The target was acylphosphatase from Drosophila, a small enzyme that hydrolyses acyl phosphates. The site addressed by the binder comprised a glycine-containing loop, the helix that follows it, and neighbouring strands and loops, which together presented an exposed phenylalanine among several basic side chains.

Target sequence: MSSQIKKSKTTTKKLVKSSPKAQLPKAAAQNQIFSCQFEVFGHVQGVFFRKHTQKKAIELGITGWCMNTTQGTVQGMLEGSLDQMTDMKYWLQHKGSPRSVIEKAVFSENEPLPINNFKMFSIRR

The starting design was a helical minibinder of 91 residues: MSALEIIKKYLTSEQAFEVMSEVILELKNAGAYNSPEKVKKYLEADDANLKFMDAVEEGDEKEAEEIAKKHSWIFKKIEKKLEKFLKKLLQ

This is the structural model for those sequences.
């Protein structure tokens, strides 16, 4: 009696669907450090935005720097894992300091780094 | 009463940030951005406020007083606002 092979397609689909590698890449991506430049527009000077940015960055484990510009914005650099970066970018887009009014935040592409370039989050003048 | 004395004895850092931010925003609304010279002075005042609160939070009272003296033009305005805020707080 010939048994018709149920086969390789089910196994192939199962392998593709049940790829534990997708879970492993997520864990590896969380350990990967990224670098990102940013600029925040709005009423973000004179309201301790840089101070609150530093406090939030320290809380999240983000390193880098920020500074006031002569155009009335705050710009800087973020370094952190993808999860840290996601939380920091959300805060820069939607939260800020109590008196700040964020009109928009712009970010460069995340660039992978082997290790952090900065030891802390500093405020440049 | 100095800004340092009011903040140290009666206020949280967040309350101090609020009052100091209000002063700086009043300067901005009064045209602090109307010329390169005014922008430079505004940014210097904003930096002085940040350095002052760093010193206050670190407990470096001598540094805080030196910053307030160096930038007395803005700290006289800040002290007036802090005194007004404190009076309202204690009512």

All structures and outcomes were computed rather than measured, so every effect on binding is a prediction. The binder met the target mainly through its second and third helices. Each variant carried one swap and was compared with the template, meaning the best design up to that point.

The D46K swap was annotated as strongly affinity-reducing in the prediction. Binder Asp46, in helix 3, had formed a salt bridge with target Arg50 and hydrogen bonds to target Asn68 and the backbone of Gly46. The lysine variant could not be placed reliably on the target. A longer, positive side chain probably forfeited this network and put like charge beside the arginine.

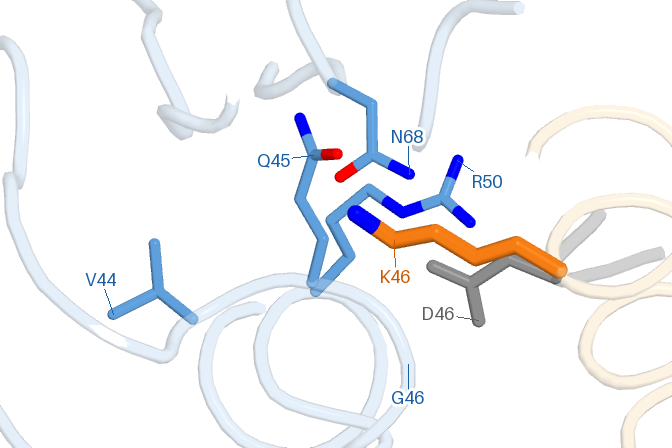
D46K laid onto the template pose near target Gly46, Arg50 and Asn68, with the old side chain in gray, the new one in orange and target residues in blue. These views use one predicted model apiece and draw its polar contacts as dashes; the text follows the consensus of the predictions, so the two can differ.

With F17N, binding was expected to decrease sharply relative to the template. Binder Phe17, in helix 2, had rested against target Phe48, Lys51 and His52, whereas the variant gave no dependable binding geometry. The small, polar asparagine presumably could not replace the broad nonpolar face that the ring offered these residues.

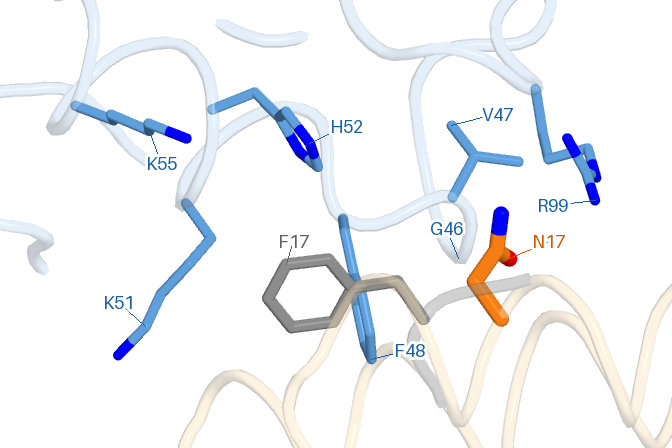
F17N shown with target Phe48, Lys51, His52 and their neighbours.

Upon E57Y, the complex was predicted to form far less readily. Binder Glu57, in helix 3, had made salt bridges with target Lys51 and Lys55. The position of the tyrosine variant on the target was uncertain, and either the lost charge or the added bulk could have been responsible.

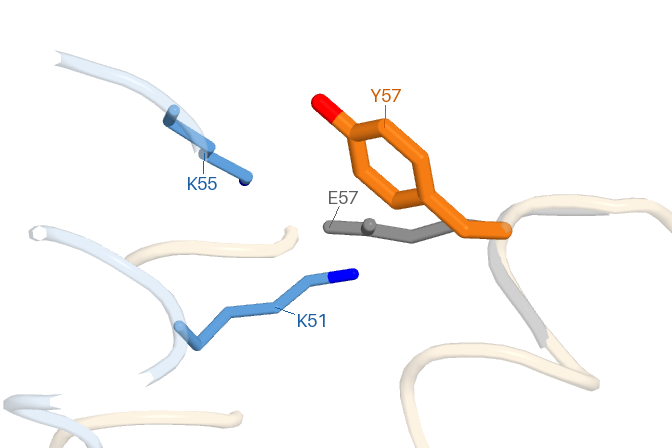
E57Y laid onto the template pose beside target Lys51 and Lys55.

The complex bearing M53W was modelled as much looser than that of the template. Binder Met53, in helix 3, had lain against target Phe48, which also touched binder Phe17, Met20 and Asn49. No trustworthy arrangement emerged with tryptophan. Although hydrophobic, its rigid indole may have been too large for a space that flexible methionine could share.

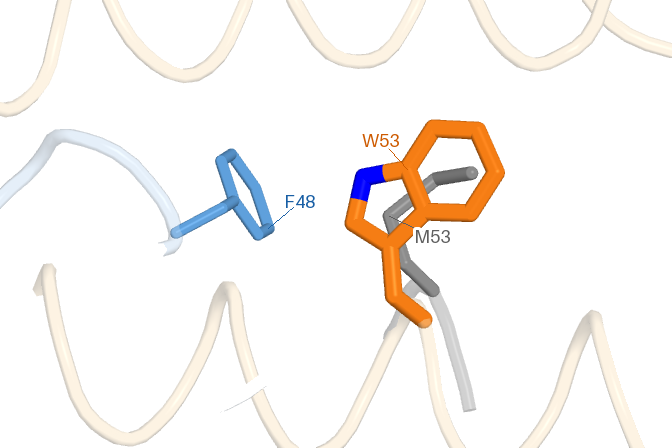
M53W superimposed on the template pose next to target Phe48.

For E57G, predicted binding was much lower. Glycine removed the binder side chain that had paired with target Lys51 and Lys55, and the variant found no well-defined placement. Bulk could not explain this result, which pointed toward the lost charge, although glycine may also have destabilized helix 3.

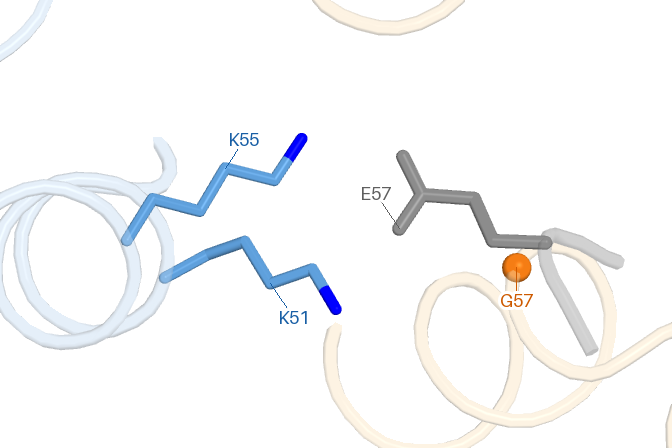
E57G laid onto the template pose, with target Lys51 and Lys55.

The computed annotation for E57N was strongly affinity-reducing. Asparagine kept the position polar but could not form salt bridges to the target lysines, and the modelled complex was again unreliable. An aromatic, a minimal and a polar replacement had all fared alike, so the simplest inference was that this template depended on the negative charge of Glu57.

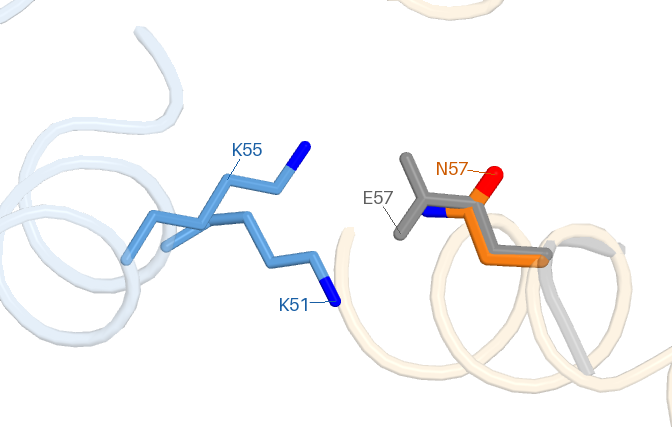
E57N overlaid on the template pose near target Lys51 and Lys55.

Once E14Q was introduced, binding was expected to fall far below that of the template. Binder Glu14, in helix 2, had formed a hydrogen bond to target His52, and the variant could not be positioned with confidence. Glutamine is similar in size and can also form hydrogen bonds, so that contact did not readily explain so large a loss.

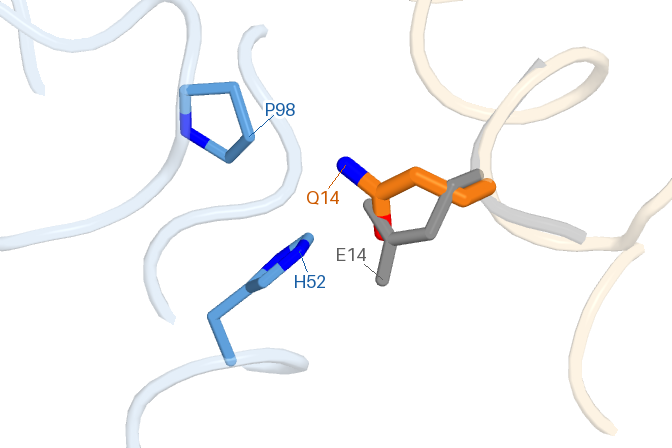
E14Q laid onto the template pose beside target His52 and Pro98.

Upon D47Q, the complex was computed to form much less readily. Binder Asp47, in helix 3, had joined its neighbour Asp46 in pairing with target Arg50. With the neutral amide, no credible binding mode was obtained, suggesting that polarity alone was a poor substitute for an acid opposite this basic patch.

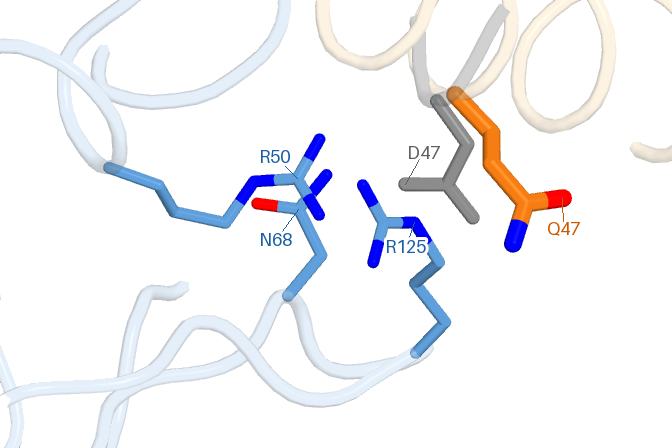
D47Q superimposed on the template pose near target Arg50, Asn68 and Arg125.

The complex formed with I24K was predicted to be far looser than with the template. Binder Ile24, in helix 2, had sat against target Gly46, where the lack of a side chain allows a close approach to the loop backbone. The lysine variant had no reliable placement, plausibly because burying a charge in that close contact was costly.

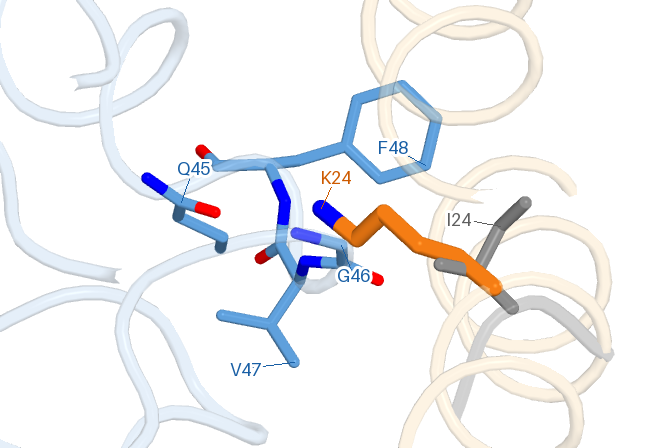
I24K laid onto the template pose along target Gln45, Gly46, Val47 and Phe48.

For M20Y, modelled binding was far lower. Binder Met20, in helix 2, had contacted target Phe48, and the variant's orientation on the target was left unresolved. As with M53W, a rigid aromatic group probably fitted poorly where methionine had adapted to the target ring. The starting design remained the template.

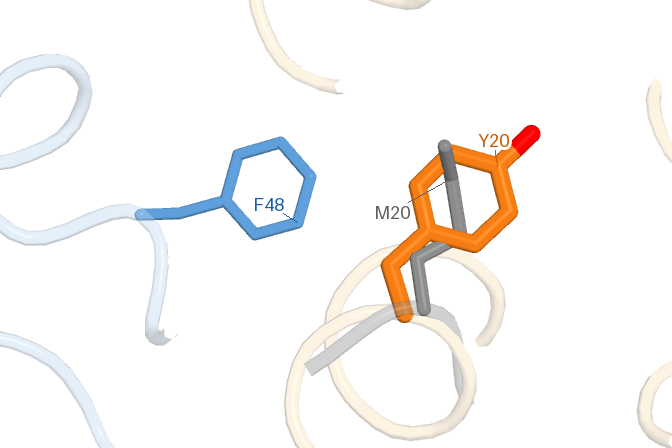
M20Y overlaid on the template pose beside target Phe48.

The L50E swap was annotated as strongly affinity-enhancing in the prediction. Binder Leu50, in helix 3, had made nonpolar contact with target Arg50 and Ile123. Glutamate gave up Ile123 but lay against target Phe48 and Arg50, formed salt bridges with Arg50 and Arg125, and accepted a hydrogen bond from the backbone of target Lys51. It appeared to suit the position because its methylene groups preserved some packing while its carboxylate answered the surrounding positive charge. This variant became the template.

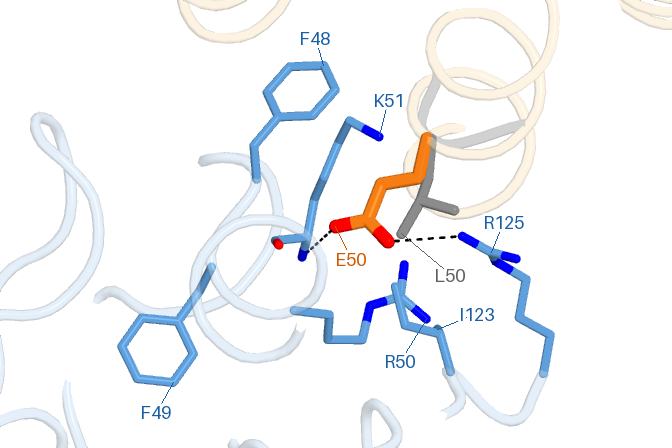
L50E shown among target Phe48, Arg50, Lys51, Ile123 and Arg125.

With E50M, binding was expected to decrease greatly relative to the new template. Methionine touched target Arg50, Lys51 and Ile123, but the salt bridges and backbone hydrogen bond of binder Glu50 disappeared. Binder Asp47 and Lys51 also lost their contacts with target Arg125. The glutamate therefore seemed to help hold that arginine against helix 3, something hydrophobic packing did not achieve, and it was retained.

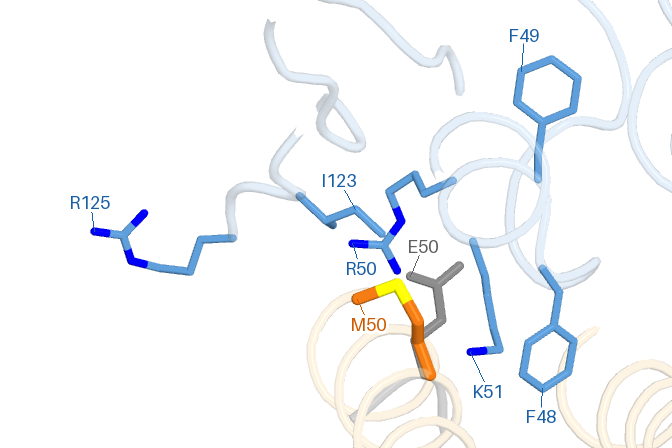
E50M shown with target Arg50, Lys51, Ile123 and Arg125.

Upon K51L, the complex was predicted to form more readily. Binder Lys51, in helix 3, had lain alongside target Arg125, and leucine kept that contact. The likely benefit was the removal of a positive charge next to the arginine while a nonpolar surface remained for it to rest on. Leu51 was carried forward with Glu50.

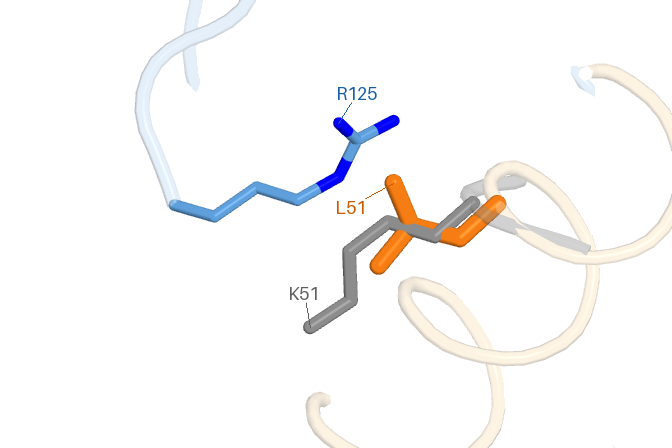
K51L shown beside target Arg125.

The complex bearing L51R was computed to be looser than that of the template. Arginine still touched target Arg125, as leucine had, but it restored the like charge, consistent with repulsion at this position. A hydrogen bond from binder Ser21 to the backbone of target Gly46 was also lost, though its contribution was unclear. Leu51 stayed in the template.

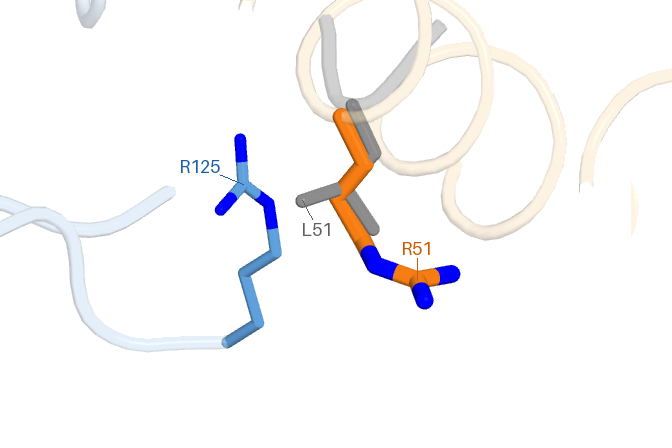
L51R shown next to target Arg125.

For Y42Q, predicted binding was about steady. Binder Tyr42, in helix 3, had leaned on target Gln45 and formed a hydrogen bond to its backbone, whereas glutamine only grazed target Gly46. Binder Ser21 lost its hydrogen bond to Gly46, and binder Tyr33, in a loop, lost its contacts with target Gln45 and Gly72. These losses had little apparent cost, suggesting a tolerant part of the interface. The swap was not kept.

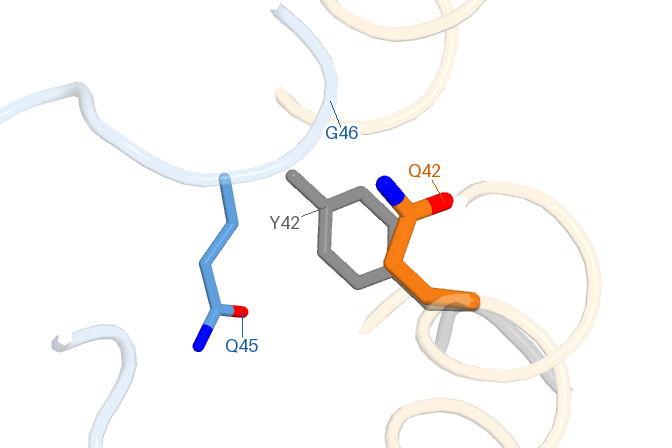
Y42Q shown with target Gln45 and Gly46.

The predicted annotation for I24M was affinity-enhancing. Methionine covered target Gly46, as isoleucine had, and the gain came despite loss of the hydrogen bond between binder Ser21 and that glycine. The contacts did not explain the improvement, although an unbranched, flexible hydrophobic chain may have followed the loop backbone more closely, without the charge that lysine had brought. Met24 joined Glu50 and Leu51 in the template.

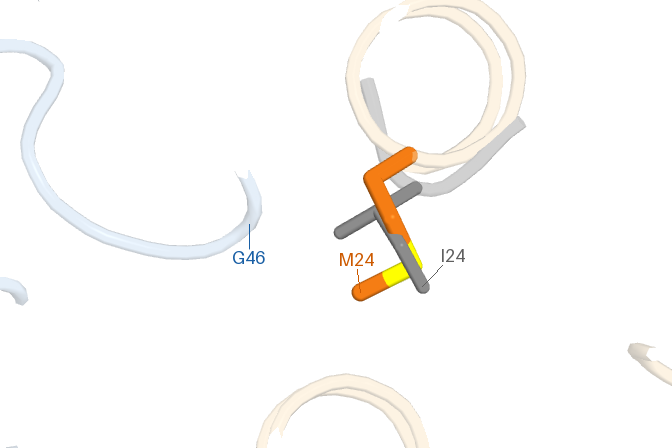
I24M shown against target Gly46.

Once Y42F was made, binding was expected to stay roughly level with the template. Removing the hydroxyl of binder Tyr42 eliminated the hydrogen bond to the backbone of target Gln45, while the remaining ring contacted Gln45 and Gly46. Together with Y42Q, this suggested that the bond added little, perhaps because water could satisfy the same backbone group. Tyr42 was retained.

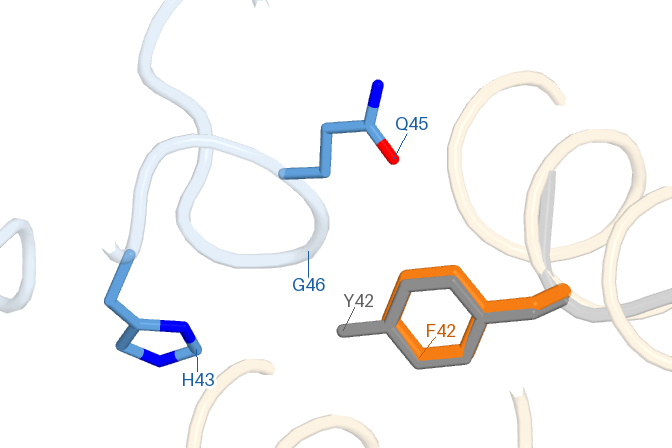
Y42F shown near target His43, Gln45 and Gly46.

Upon D47K, the complex was modelled as forming far less readily. In this template, binder Asp47 had formed salt bridges with target Arg50 and Arg125. Lysine merely lay against Arg125, and binder Glu50 lost its hydrogen bond to the backbone of target Lys51. New contacts, between binder Leu25 and target His43 and a salt bridge from binder Asp54 to Arg125, did not compensate. As with D47Q, the result implied a need for negative charge here.

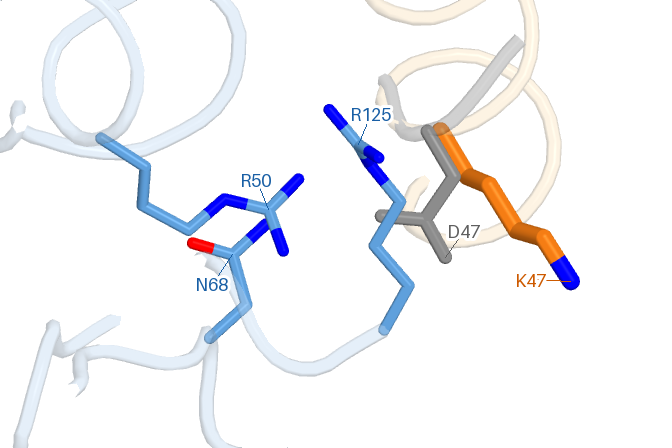
D47K shown with target Arg50, Asn68 and Arg125.

The complex formed with E14L was predicted to differ little from that of the template. By this stage binder Glu14 made only glancing contact with target His52 and Pro98, and leucine settled against Pro98. The contrast with E14Q may have reflected the different template, in which the hydrogen bond to His52 was already absent, or the new nonpolar contact may have offset the loss of the acid. The swap was not carried forward.

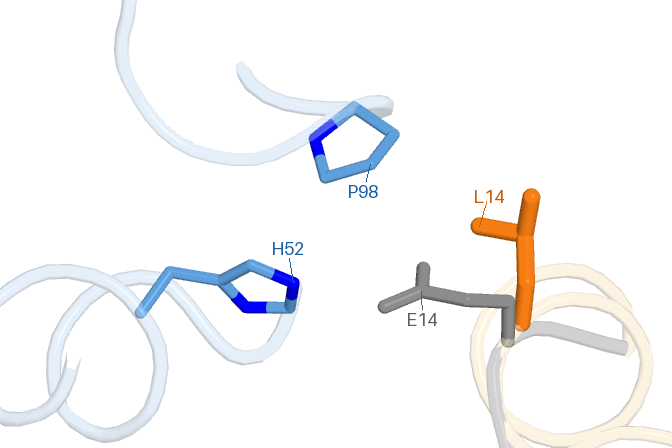
E14L shown beside target His52 and Pro98.

The best design overall combined L50E, K51L and I24M. It was predicted to bind far better than the starting design, and its interface was modelled with confidence.

Final sequence: MSALEIIKKYLTSEQAFEVMSEVMLELKNAGAYNSPEKVKKYLEADDANELFMDAVEEGDEKEAEEIAKKHSWIFKKIEKKLEKFLKKLLQ

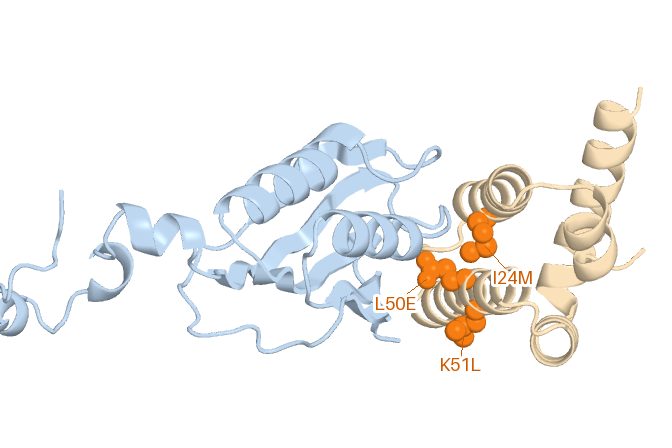
The final complex, with the target in pale blue, the binder in pale orange and the side chains that differ from the start as orange spheres.

Taken together, the predictions favored an acidic face on binder helix 3 opposite the target's basic residues. Binder Asp46, Asp47 and Glu50 engaged target Arg50, with Asp47 and Glu50 also reaching Arg125, while binder Glu57 and the unvaried Asp54 paired with target Lys51. Every neutral or positive residue tried at binder positions 46, 47, 50 and 57 was strongly disfavored relative to the acid. At binder position 51, beside target Arg125, leucine was preferred to either lysine or arginine.

The predictions also favored well-fitted nonpolar side chains over the target loop: binder Phe17, Met20 and Met53 around target Phe48, and a flexible methionine at binder position 24 against target Gly46. They argued against a small polar residue at binder position 17, bulky aromatics at 20 or 53, and lysine at 24. Binder position 42 tolerated both replacements tried, whereas position 14 called for caution, accepting leucine in the final template but not glutamine in the starting design.